The target is a sulfotransferase domain-containing protein from an archaeon, or possibly one domain of it: MNKYQYPIMSTYESRMNSMPIFISFCRTGTHLLKFLLENCFDTHGLSSGVQRKYNSYMWFHEHDIHCLMPIFNKVLYLYRNPVEVISSFVYVEKRKELNKNYSIKEIMIVLTNLYKKQLEKYLINYPNEVVSIRYERLLKGYDEFQIACNYFNVDIDRQKFNDVYRIATKEKVIESVNHFSGFYGKFLLSNEYEEYKINFKKKYTNIINDIIFENNKFSQFFK

The starting design is a helical minibinder of 89 residues: MSEEEKSLERLRLLMHQLQLEMMKAAAKVSDSKDPDLREKMYELIKKYKRLKASLKEAGGKPSKSEFKKLIKQLKEARKALKKVKKMMD

This is the structural model for those sequences.
Amino acid sequence: MNKYQYPIMSTYESRMNSMPIFISFCRTGTHLLKFLLENCFDTHGLSSGVQRKYNSYMWFHEHDIHCLMPIFNKVLYLYRNPVEVISSFVYVEKRKELNKNYSIKEIMIVLTNLYKKQLEKYLINYPNEVVSIRYERLLKGYDEFQIACNYFNVDIDRQKFNDVYRIATKEKVIESVNHFSGFYGKFLLSNEYEEYKINFKKKYTNIINDIIFENNKFSQFFK
Amino acid sequence: MSEEEKSLERLRLLMHQLQLEMMKAAAKVSDSKDPDLREKMYELIKKYKRLKASLKEAGGKPSKSEFKKLIKQLKEARKALKKVKKMMD
């Protein structure tokens, strides 16, 4: 039996499986890639848990933080440097916390282990095709985006991409997801957040990297 | 702060605590080969997502009936979490 066999999706999720599937952990640049895809393709993607607003959607997006989504025939997977992912995710979770039951270190360890399991699921052990996009390479431009275009069988020329990429500022990407993440997204533009990241990285970079790269499975994906 | 604002703030606190407990449970459940445990965890995640979607639909000032629905959904999700935690033991 395949050790990565997962429960059969519900009828609702089965209908979502008729669409191209986009998976990404939280804080991996999902909104940037979504912005680029939607504006280059003149379409919409559907995120899990979001009410349908349009007549049609070109892909279904799910974070799969818990690694419980079924095995799809083909997956587009977005990933990012672990320290960047975890620092951002811890910040978002601490801003939500209204009590003092959980330390930053406890949250960091939980999220790091969850991200490690997802990286293993999609980059190492996925039994079907995974087309992966690295956030840091996407920031360098068209070449990494073209991998996503191939996944969707859509041809976008470099000029169209450059026009969209030029307006894909952090502020404009946050505006495009407006009413849900406007509050939290604005805090991610602050000097407070940047100073937080510096201090967090000084304390926790080694711990995060020790956990993620413990058995050297992932180093080739982060070169 | 009004009574309605205090009640909504407490709901958000309880939802955040639930989310953290779910993330801690998920790390352990993902290592399990027990299909019943994995299915119950999946059901819990679906209940939480429904609650989160209902809160977003209600906006910042839910009606009394919307708030009652949110509390019911929170109780159902917390009950599902207790079932998952018992099965993990």

The site on the target combines helical residues, including Phe89, Glu93, Val110, Leu111, Leu114 and Lys117, with loops bearing Met9, Gly49, Ile65 to Leu68, and Leu98 to Tyr102. All structures and binding effects here are calculated, and only experiments could confirm them. Each step makes substitutions in the binder and is compared with the parent sequence, the best design so far. The first parent is the starting design, which the calculations cannot place reliably on the target.

If Glu9Phe/Lys56Asp goes into the binder, is the complex more or less stable?

Prediction: less stable. The first helix trades an acid for an aromatic ring, and the second has a positive charge reversed. Neither design settles into a dependable position, so contacts cannot explain the decline. The starting design remains the parent.

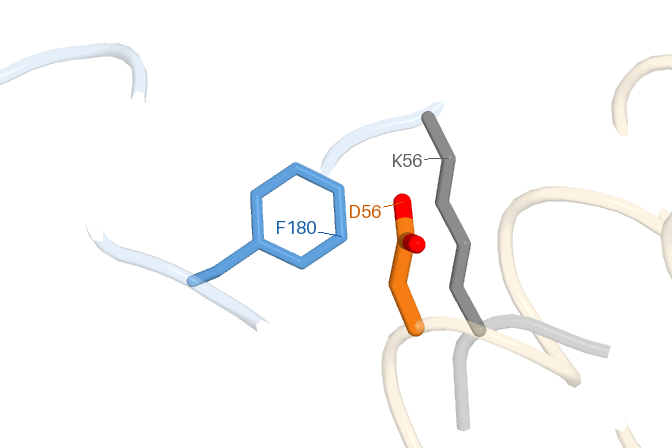
Lys56Asp near the target's Phe180, with the old side chain gray, the new one orange and target residues blue. Here and below, any dashes link polar atoms that lie close in one sampled model; only those that persist from model to model count as bonds in the text.

Met23Phe/Lys56Arg: gain, loss, or wash?

Prediction: a large gain. The binder now has a defined position. Phe23, on its first helix, nestles among the target's Ile65, Phe89, Leu111 and Leu114, while Arg56 only grazes Gly49 and His179. A rigid aromatic ring plausibly fills this hydrophobic pocket better than flexible methionine, although the two substitutions are not tested apart. Both are carried forward.

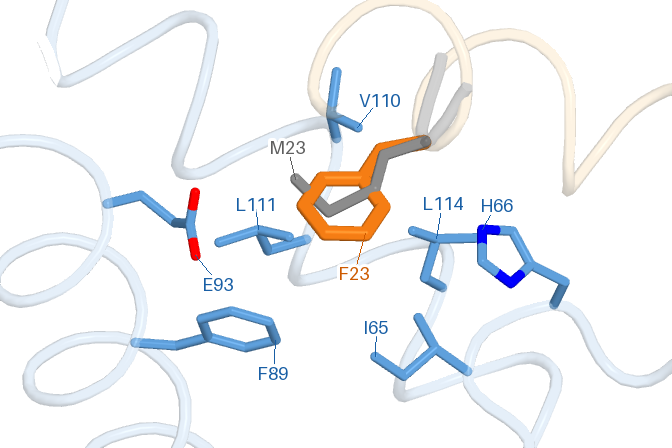
Met23Phe among the target's Ile65, Phe89, Leu111 and Leu114.

What does Phe23Met/Arg38Gln do to affinity for the target?

Prediction: it lowers it sharply. The binder again has no reliable placement, and the parent stays. Arg38, on the second helix, has only marginal contact with the target's Cys67 and Leu68 to lose, which makes the missing ring the likelier cause. Arg56 is still present, so it cannot hold this variant in place alone.

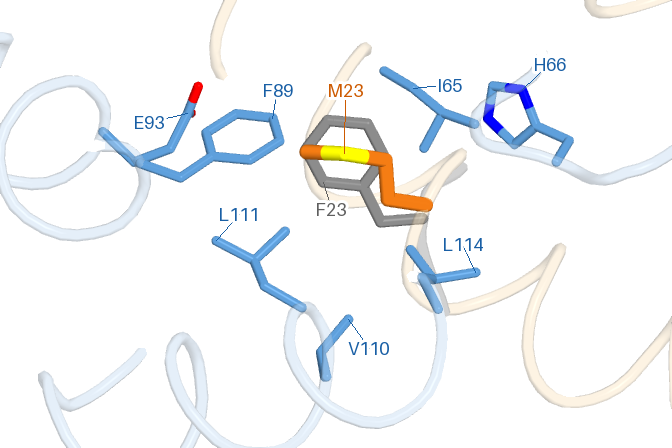
Phe23Met beside the target's Ile65, Phe89, Leu111 and Leu114.

Would we regret ordering Glu9Phe/Ala26Pro, as far as binding goes?

Prediction: probably, since binding gets much worse. In the parent, Glu9 rests against the target's Leu98 and Ala26 against His66, but the variant finds no convincing position. Proline lacks a backbone amide hydrogen and may kink the helix just one turn from Phe23. Phe9 could also contribute, and both are dropped.

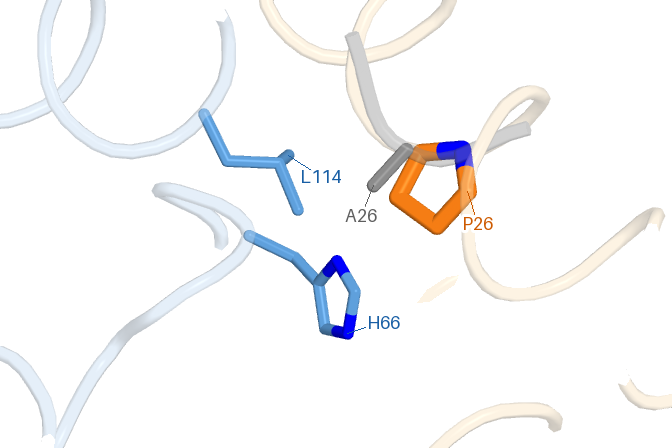
Ala26Pro near the target's His66 and Leu114.

Does Leu20Arg/Ile45Ser enhance binding to the target?

Prediction: no, it reduces binding. Leu20 lies against the target's Tyr102, which arginine merely brushes, and Ile45 has a contact with His66 that serine cannot maintain. The binder shifts, with His16 and Gln19 forming hydrogen bonds to the target's Tyr102 and Asn99. These apparently fail to repay the lost hydrophobic packing, and the parent stands.

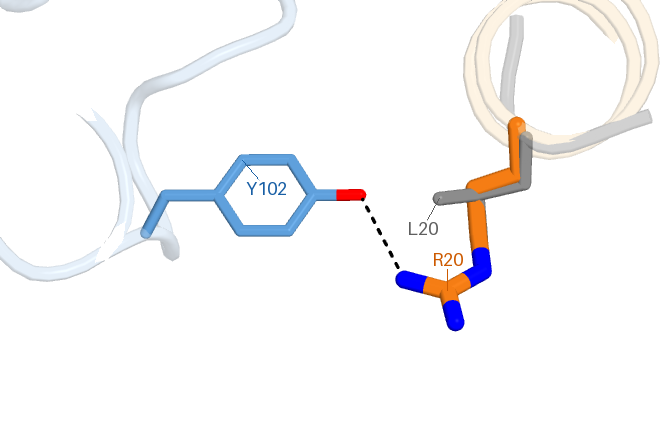
Leu20Arg at the target's Tyr102, with the old binder laid onto the new pose.

With Arg38Ala/Arg56Phe, is the complex more or less stable?

Prediction: less stable. Ala38 meets the target's Tyr4 in place of Cys67 and Leu68, and Phe56 skims Phe180 in place of Gly49 and His179. The binder's Tyr42 also loses its packing against the target's Tyr12. Both arginines make only light contact in the parent, so the cause is unclear, but both stay.

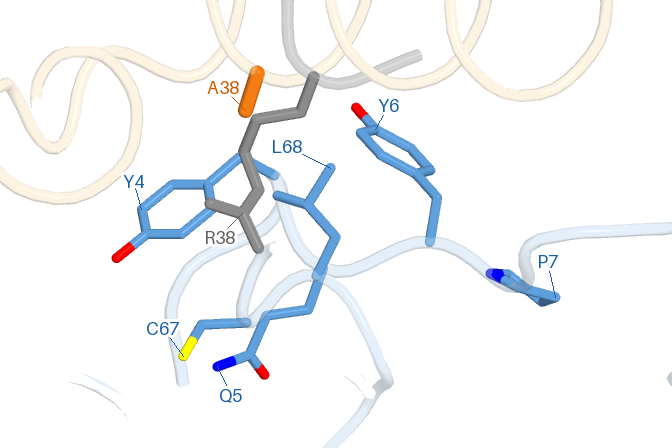
Arg38Ala with the target's Tyr4, Tyr6, Cys67 and Leu68.

A quick check on Leu13Ala/Met22Gln/Asp31Glu/Arg56His: gain, loss, or wash?

Prediction: a loss. Shortening Leu13 preserves contact with the target's Leu98 but gives up Asn99. Gln22 gains a hydrogen bond to His66, which methionine hardly reaches, and Glu31 keeps aspartate's salt bridge to Lys117. His56 makes only glancing contacts, and the binder's Tyr42 again loses packing with the target's Tyr12. No single substitution can be blamed, and none is kept.

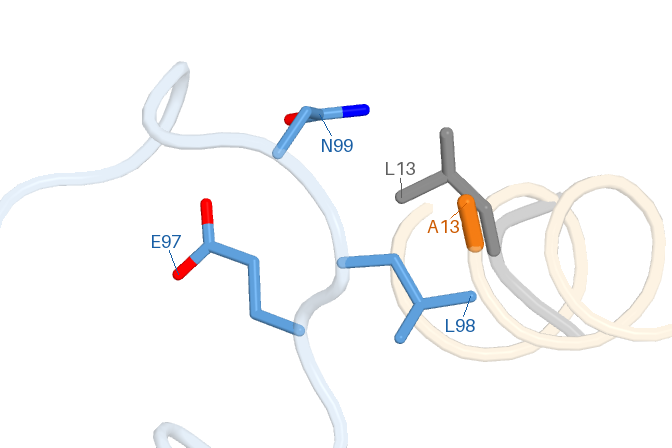
Leu13Ala beside the target's Glu97, Leu98 and Asn99.

How does Gln19Phe/Ile45Val affect affinity?

Prediction: it leaves it about unchanged. Gln19 lightly touches the target's Glu93 and Lys96, whereas Phe19 presses against Glu93, Ile107 and Leu111. Val45 retains isoleucine's contact with His66. The binder shifts, gaining some contacts while its Leu13 leaves the target's Asn99. The extra packing brings no net benefit, perhaps because it requires that shift, and the parent is retained.

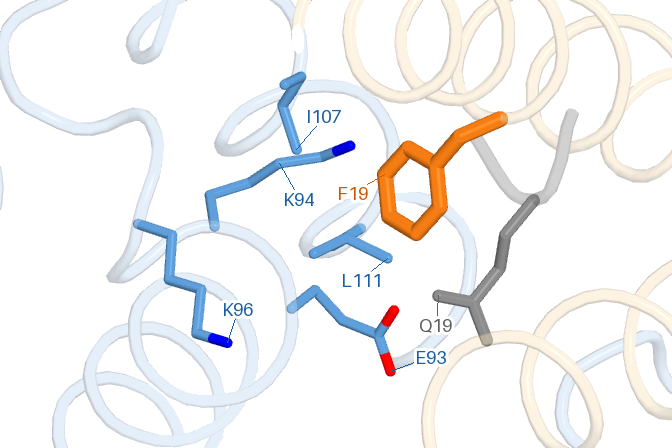
Gln19Phe near the target's Glu93, Lys96, Ile107 and Leu111.

Is Tyr42Val/Glu57Gln an order we would regret?

Prediction: no, it improves binding. Tyr42, on the second helix, contacts the target's Met9, Thr11 and Tyr12, with hydrogen bonds to the last two. Valine gives these up and sits against Leu68. Position 57 has no lasting target contact either way, though it loses a negative charge. A compact side chain at 42 may let the helix seat more comfortably, but the contacts alone do not explain the gain. This becomes the parent sequence.

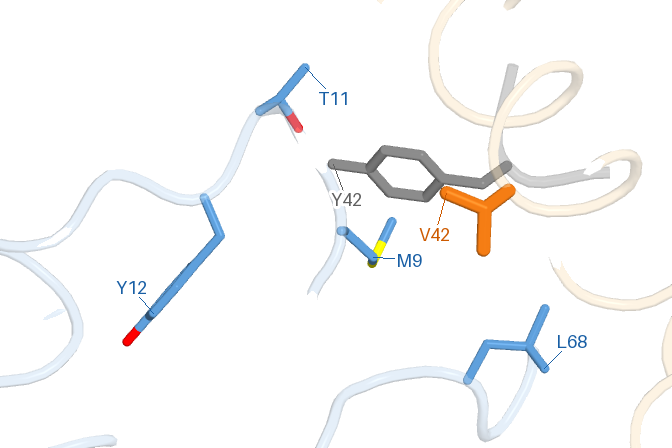
Tyr42Val with the target's Met9, Thr11, Tyr12 and Leu68.

Does the Met22Leu/Val42Trp variant bind the target better?

Prediction: no, it reduces binding. Leu22 loses methionine's faint contact with the target's His66. Trp42 trades Leu68 for Tyr12, Met16, His66 and Met69, but the binder moves, and its first helix loses contacts along the target's Glu97 to Asn99. Despite a new hydrogen bond and salt bridge elsewhere, the bulky ring seems to cost more than it earns. Met22 and Val42 remain.

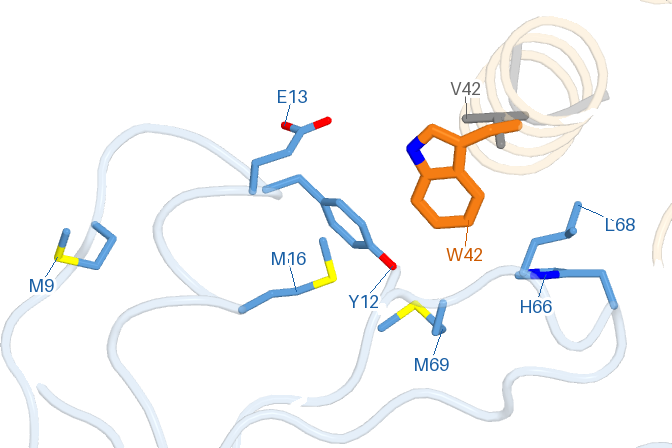
Val42Trp among the target's Tyr12, Met16, His66, Leu68 and Met69.

Does Ala26Ser/Ser30Ile make the complex more or less stable?

Prediction: more stable. Ser26 keeps alanine's close fit against the target's His66 and adds a hydrogen bond to it. One turn along, Ile30 replaces serine's slight contacts with firm packing against His66, Cys67 and Lys117. The binder's Met22 and Phe23 also close in on His66. Surrounding that ring with a hydroxyl and nonpolar side chains probably explains the improvement, and both substitutions join the parent sequence.

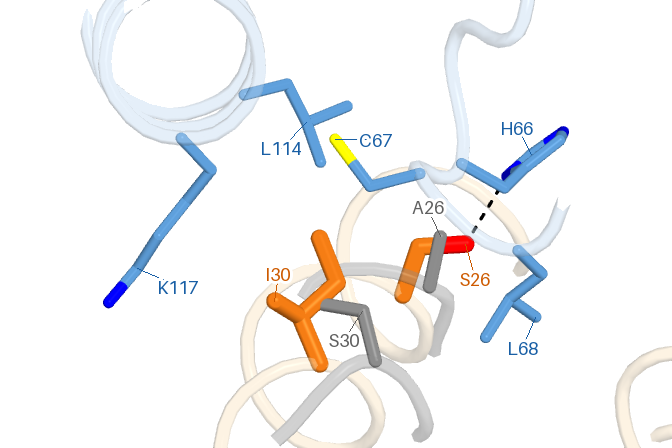
Ser30Ile and Ala26Ser beside the target's His66, Cys67 and Lys117.

Is Lys24Gln/Ile30Phe a gain, a loss, or a wash?

Prediction: a large loss. Gln24 still touches the target's Val110 but lacks lysine's salt bridge to Glu106. Phe30 retains Cys67 and Lys117 but loses His66, as does the binder's Met22, and the hydrogen bond from its Glu21 to the target's Tyr102 disappears. A flat ring may fit beside His66 less well than branched isoleucine, though the two effects are not separated. The parent is unchanged.

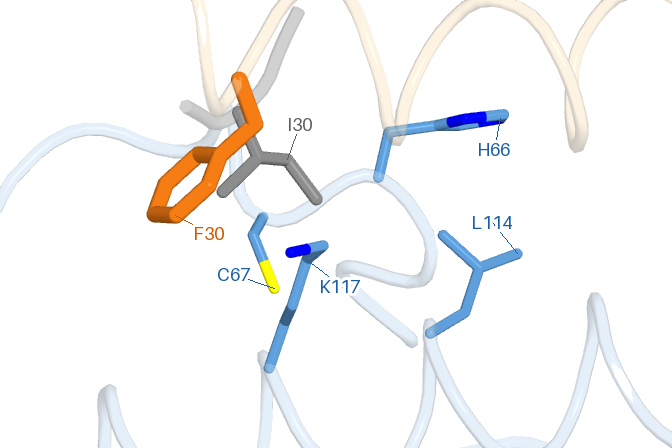
Ile30Phe near the target's His66, Cys67, Leu114 and Lys117.

What happens to affinity with Gln19Leu/Ile45Leu?

Prediction: it falls. Leu19, like glutamine, only brushes the target's Glu93, now with no polar group to offer the acid. Leu45 keeps His66 and adds Leu68. Since the contacts look no poorer, they give no clear explanation, and the parent stays.

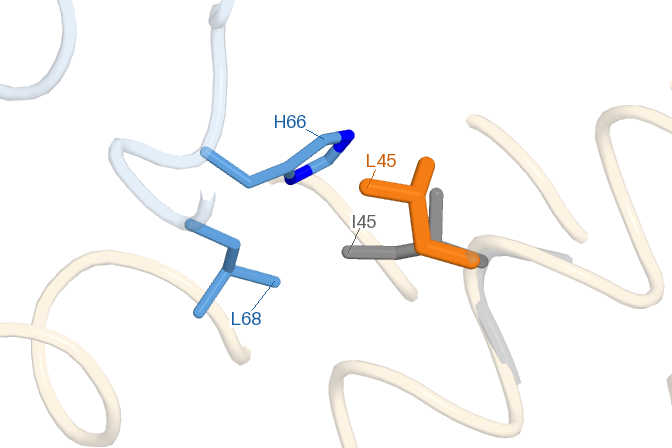
Ile45Leu beside the target's His66 and Leu68.

Would ordering Met22Lys/Phe23Asn/Ser65Ala/Lys69Glu be cause for regret?

Prediction: probably, since binding gets far worse. Of the target pocket around Phe23, asparagine reaches only Leu114. Lys22 swaps packing against His66 for a hydrogen bond, and the binder's Arg56 loses the hydrogen bond it makes in this parent to the backbone of the target's Gly49. Binder positions 65 and 69, on the third helix, lie away from the interface. A small polar group in a hydrophobic pocket is the likeliest culprit, and nothing is carried forward.

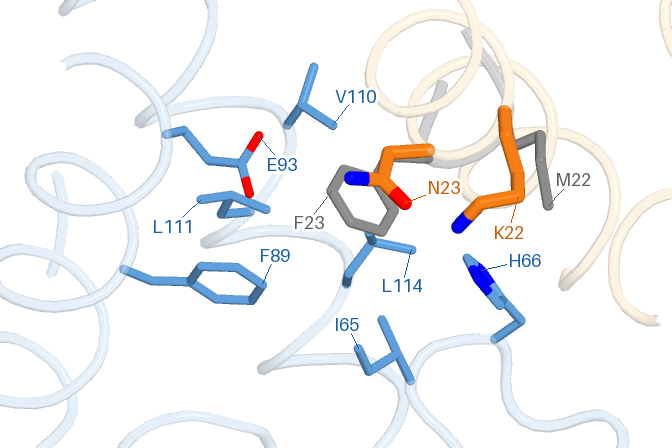
Phe23Asn and Met22Lys with the target's Ile65, His66, Phe89, Leu111 and Leu114.

Is binding enhanced by Ser26Gln/Ala27Asn/Arg50Ala/Arg56Asn?

Prediction: no, it is greatly reduced, and the binder can no longer be placed with confidence. Glutamine may be too long for Ser26's snug spot against the target's His66, and Asn27 puts a polar amide where alanine approaches Leu114. Arg50's slight contact with the target's Ile8 and Arg56's bond to Gly49 go too. Any of these could matter, and the parent stands.

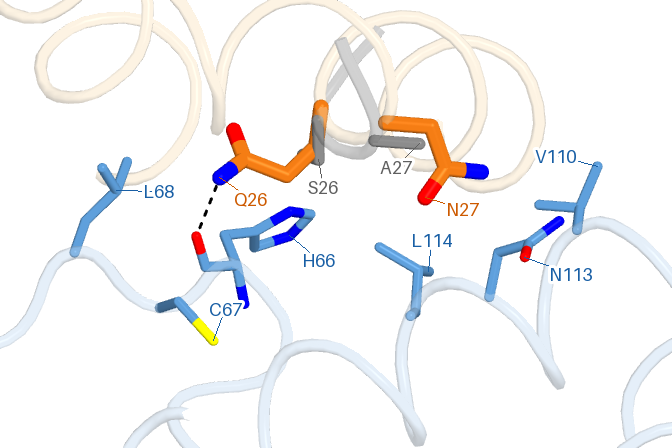
Ser26Gln and Ala27Asn near the target's His66, Val110, Asn113 and Leu114.

If the binder takes Arg10Tyr/Lys24Ile/Ala27Leu/Ile45Val, is the complex more or less stable?

Prediction: more stable. Leu27 fills out alanine's tenuous contact, lying along the target's Val110, Asn113 and Leu114. Ile24 gives up the salt bridge to Glu106 but spans Tyr102 and Val110, so that bridge appears dispensable when packing replaces it. Val45 touches Leu68 as well as His66, while position 10 stays clear of the target. The binder's Arg38 also gains a hydrogen bond to the backbone of the target's Cys67, and its Met41 reaches His66. Broader hydrophobic coverage is a reasonable explanation, and all four substitutions enter the parent sequence.

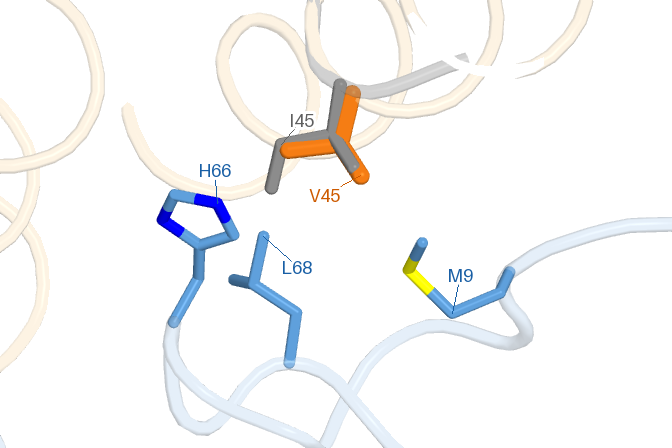
Ile45Val with the target's Met9, His66 and Leu68.

And His16Phe/Phe23Ile: gain, loss, or wash?

Prediction: a large loss. Phe16 keeps histidine's contact with the target's Lys96 and adds Phe183 and Tyr184. Ile23 still reaches Ile65, Phe89, Leu111 and Leu114, but no longer His66. Together with the methionine and asparagine variants, this suggests that the pocket needs the ring's size and shape as well as its hydrophobicity. Phe16 may share the blame, and neither is kept.

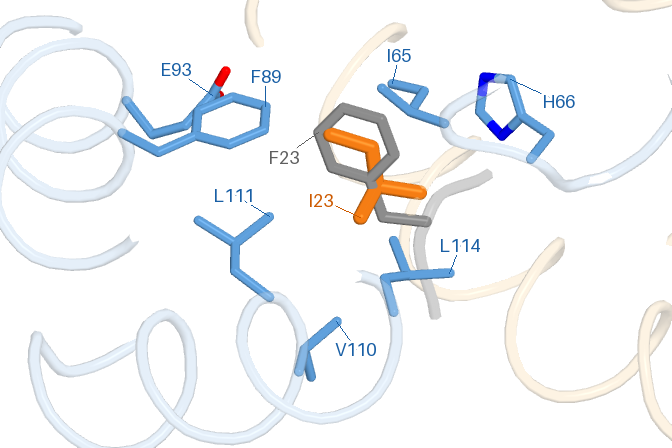
Phe23Ile among the target's Ile65, His66, Phe89, Leu111 and Leu114.

What does Gln19His/Glu21Tyr/Val45Leu/Arg56Ala do to affinity?

Prediction: it lowers it. His19 turns a faint contact with the target's Glu93 into a hydrogen bond, and Tyr21, like glutamate, only skims Tyr102. Leu45 touches the same His66 and Leu68 as valine, but the binder's Met41 loses His66, perhaps through crowding. Ala56 cannot make arginine's hydrogen bond to the Gly49 backbone. These losses seem to outweigh the new bond, so the parent remains.

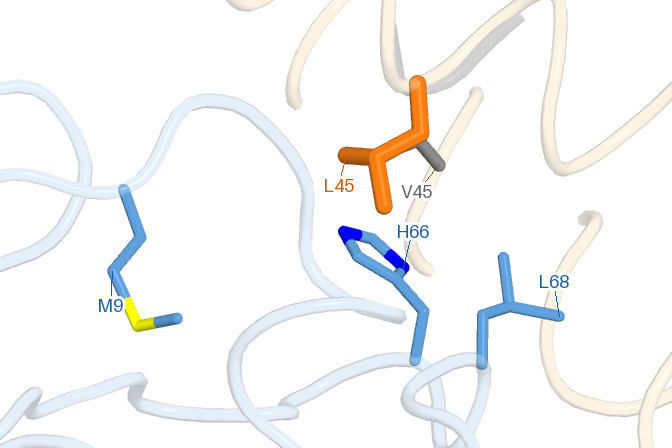
Val45Leu beside the target's Met9, His66 and Leu68.

The best design overall carries Arg10Tyr/Met23Phe/Lys24Ile/Ala26Ser/Ala27Leu/Ser30Ile/Tyr42Val/Ile45Val/Lys56Arg/Glu57Gln. It has a confidently modelled interface and is predicted to bind far better than the starting design: MSEEEKSLEYLRLLMHQLQLEMFIASLKVIDSKDPDLREKMVELVKKYKRLKASLRQAGGKPSKSEFKKLIKQLKEARKALKKVKKMMD

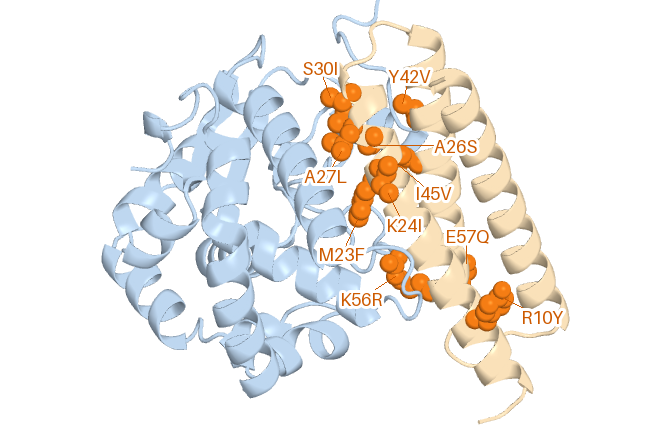
The whole final complex, with the target pale blue, the binder pale orange and side chains that differ from the start as orange spheres.

So what does this target want from a binder? The predictions favor phenylalanine at binder position 23, anchored among the target's Ile65, His66, Phe89, Leu111 and Leu114. Around it, they favor aliphatic side chains at 20, 24 and 27, covering the target's surface from Tyr102 to Leu114. The target's His66 is best served by a small hydrogen-bonding serine at 26 and a branched isoleucine at 30, with an acid at 31 pairing with Lys117.

On the binder's second helix, they favor compact valines at 42 and 45 against the target's Leu68, and arginines at 38 and 56 reaching the backbone of Cys67 and Gly49. The binder's Lys46 bonds to the target's Met9 backbone and its Lys49 to Ser48 and Glu62, though neither lysine is tested.

The predictions argue against replacing Phe23, against proline or glutamine at 26, against large rings at 30 or 42, against serine or leucine at 45, and against giving up Arg56. Each of these preferences is inferred from substitutions made in combination. Throughout, side chains that fit the existing arrangement tend to fare better in the models than those that gain contacts while displacing the binder.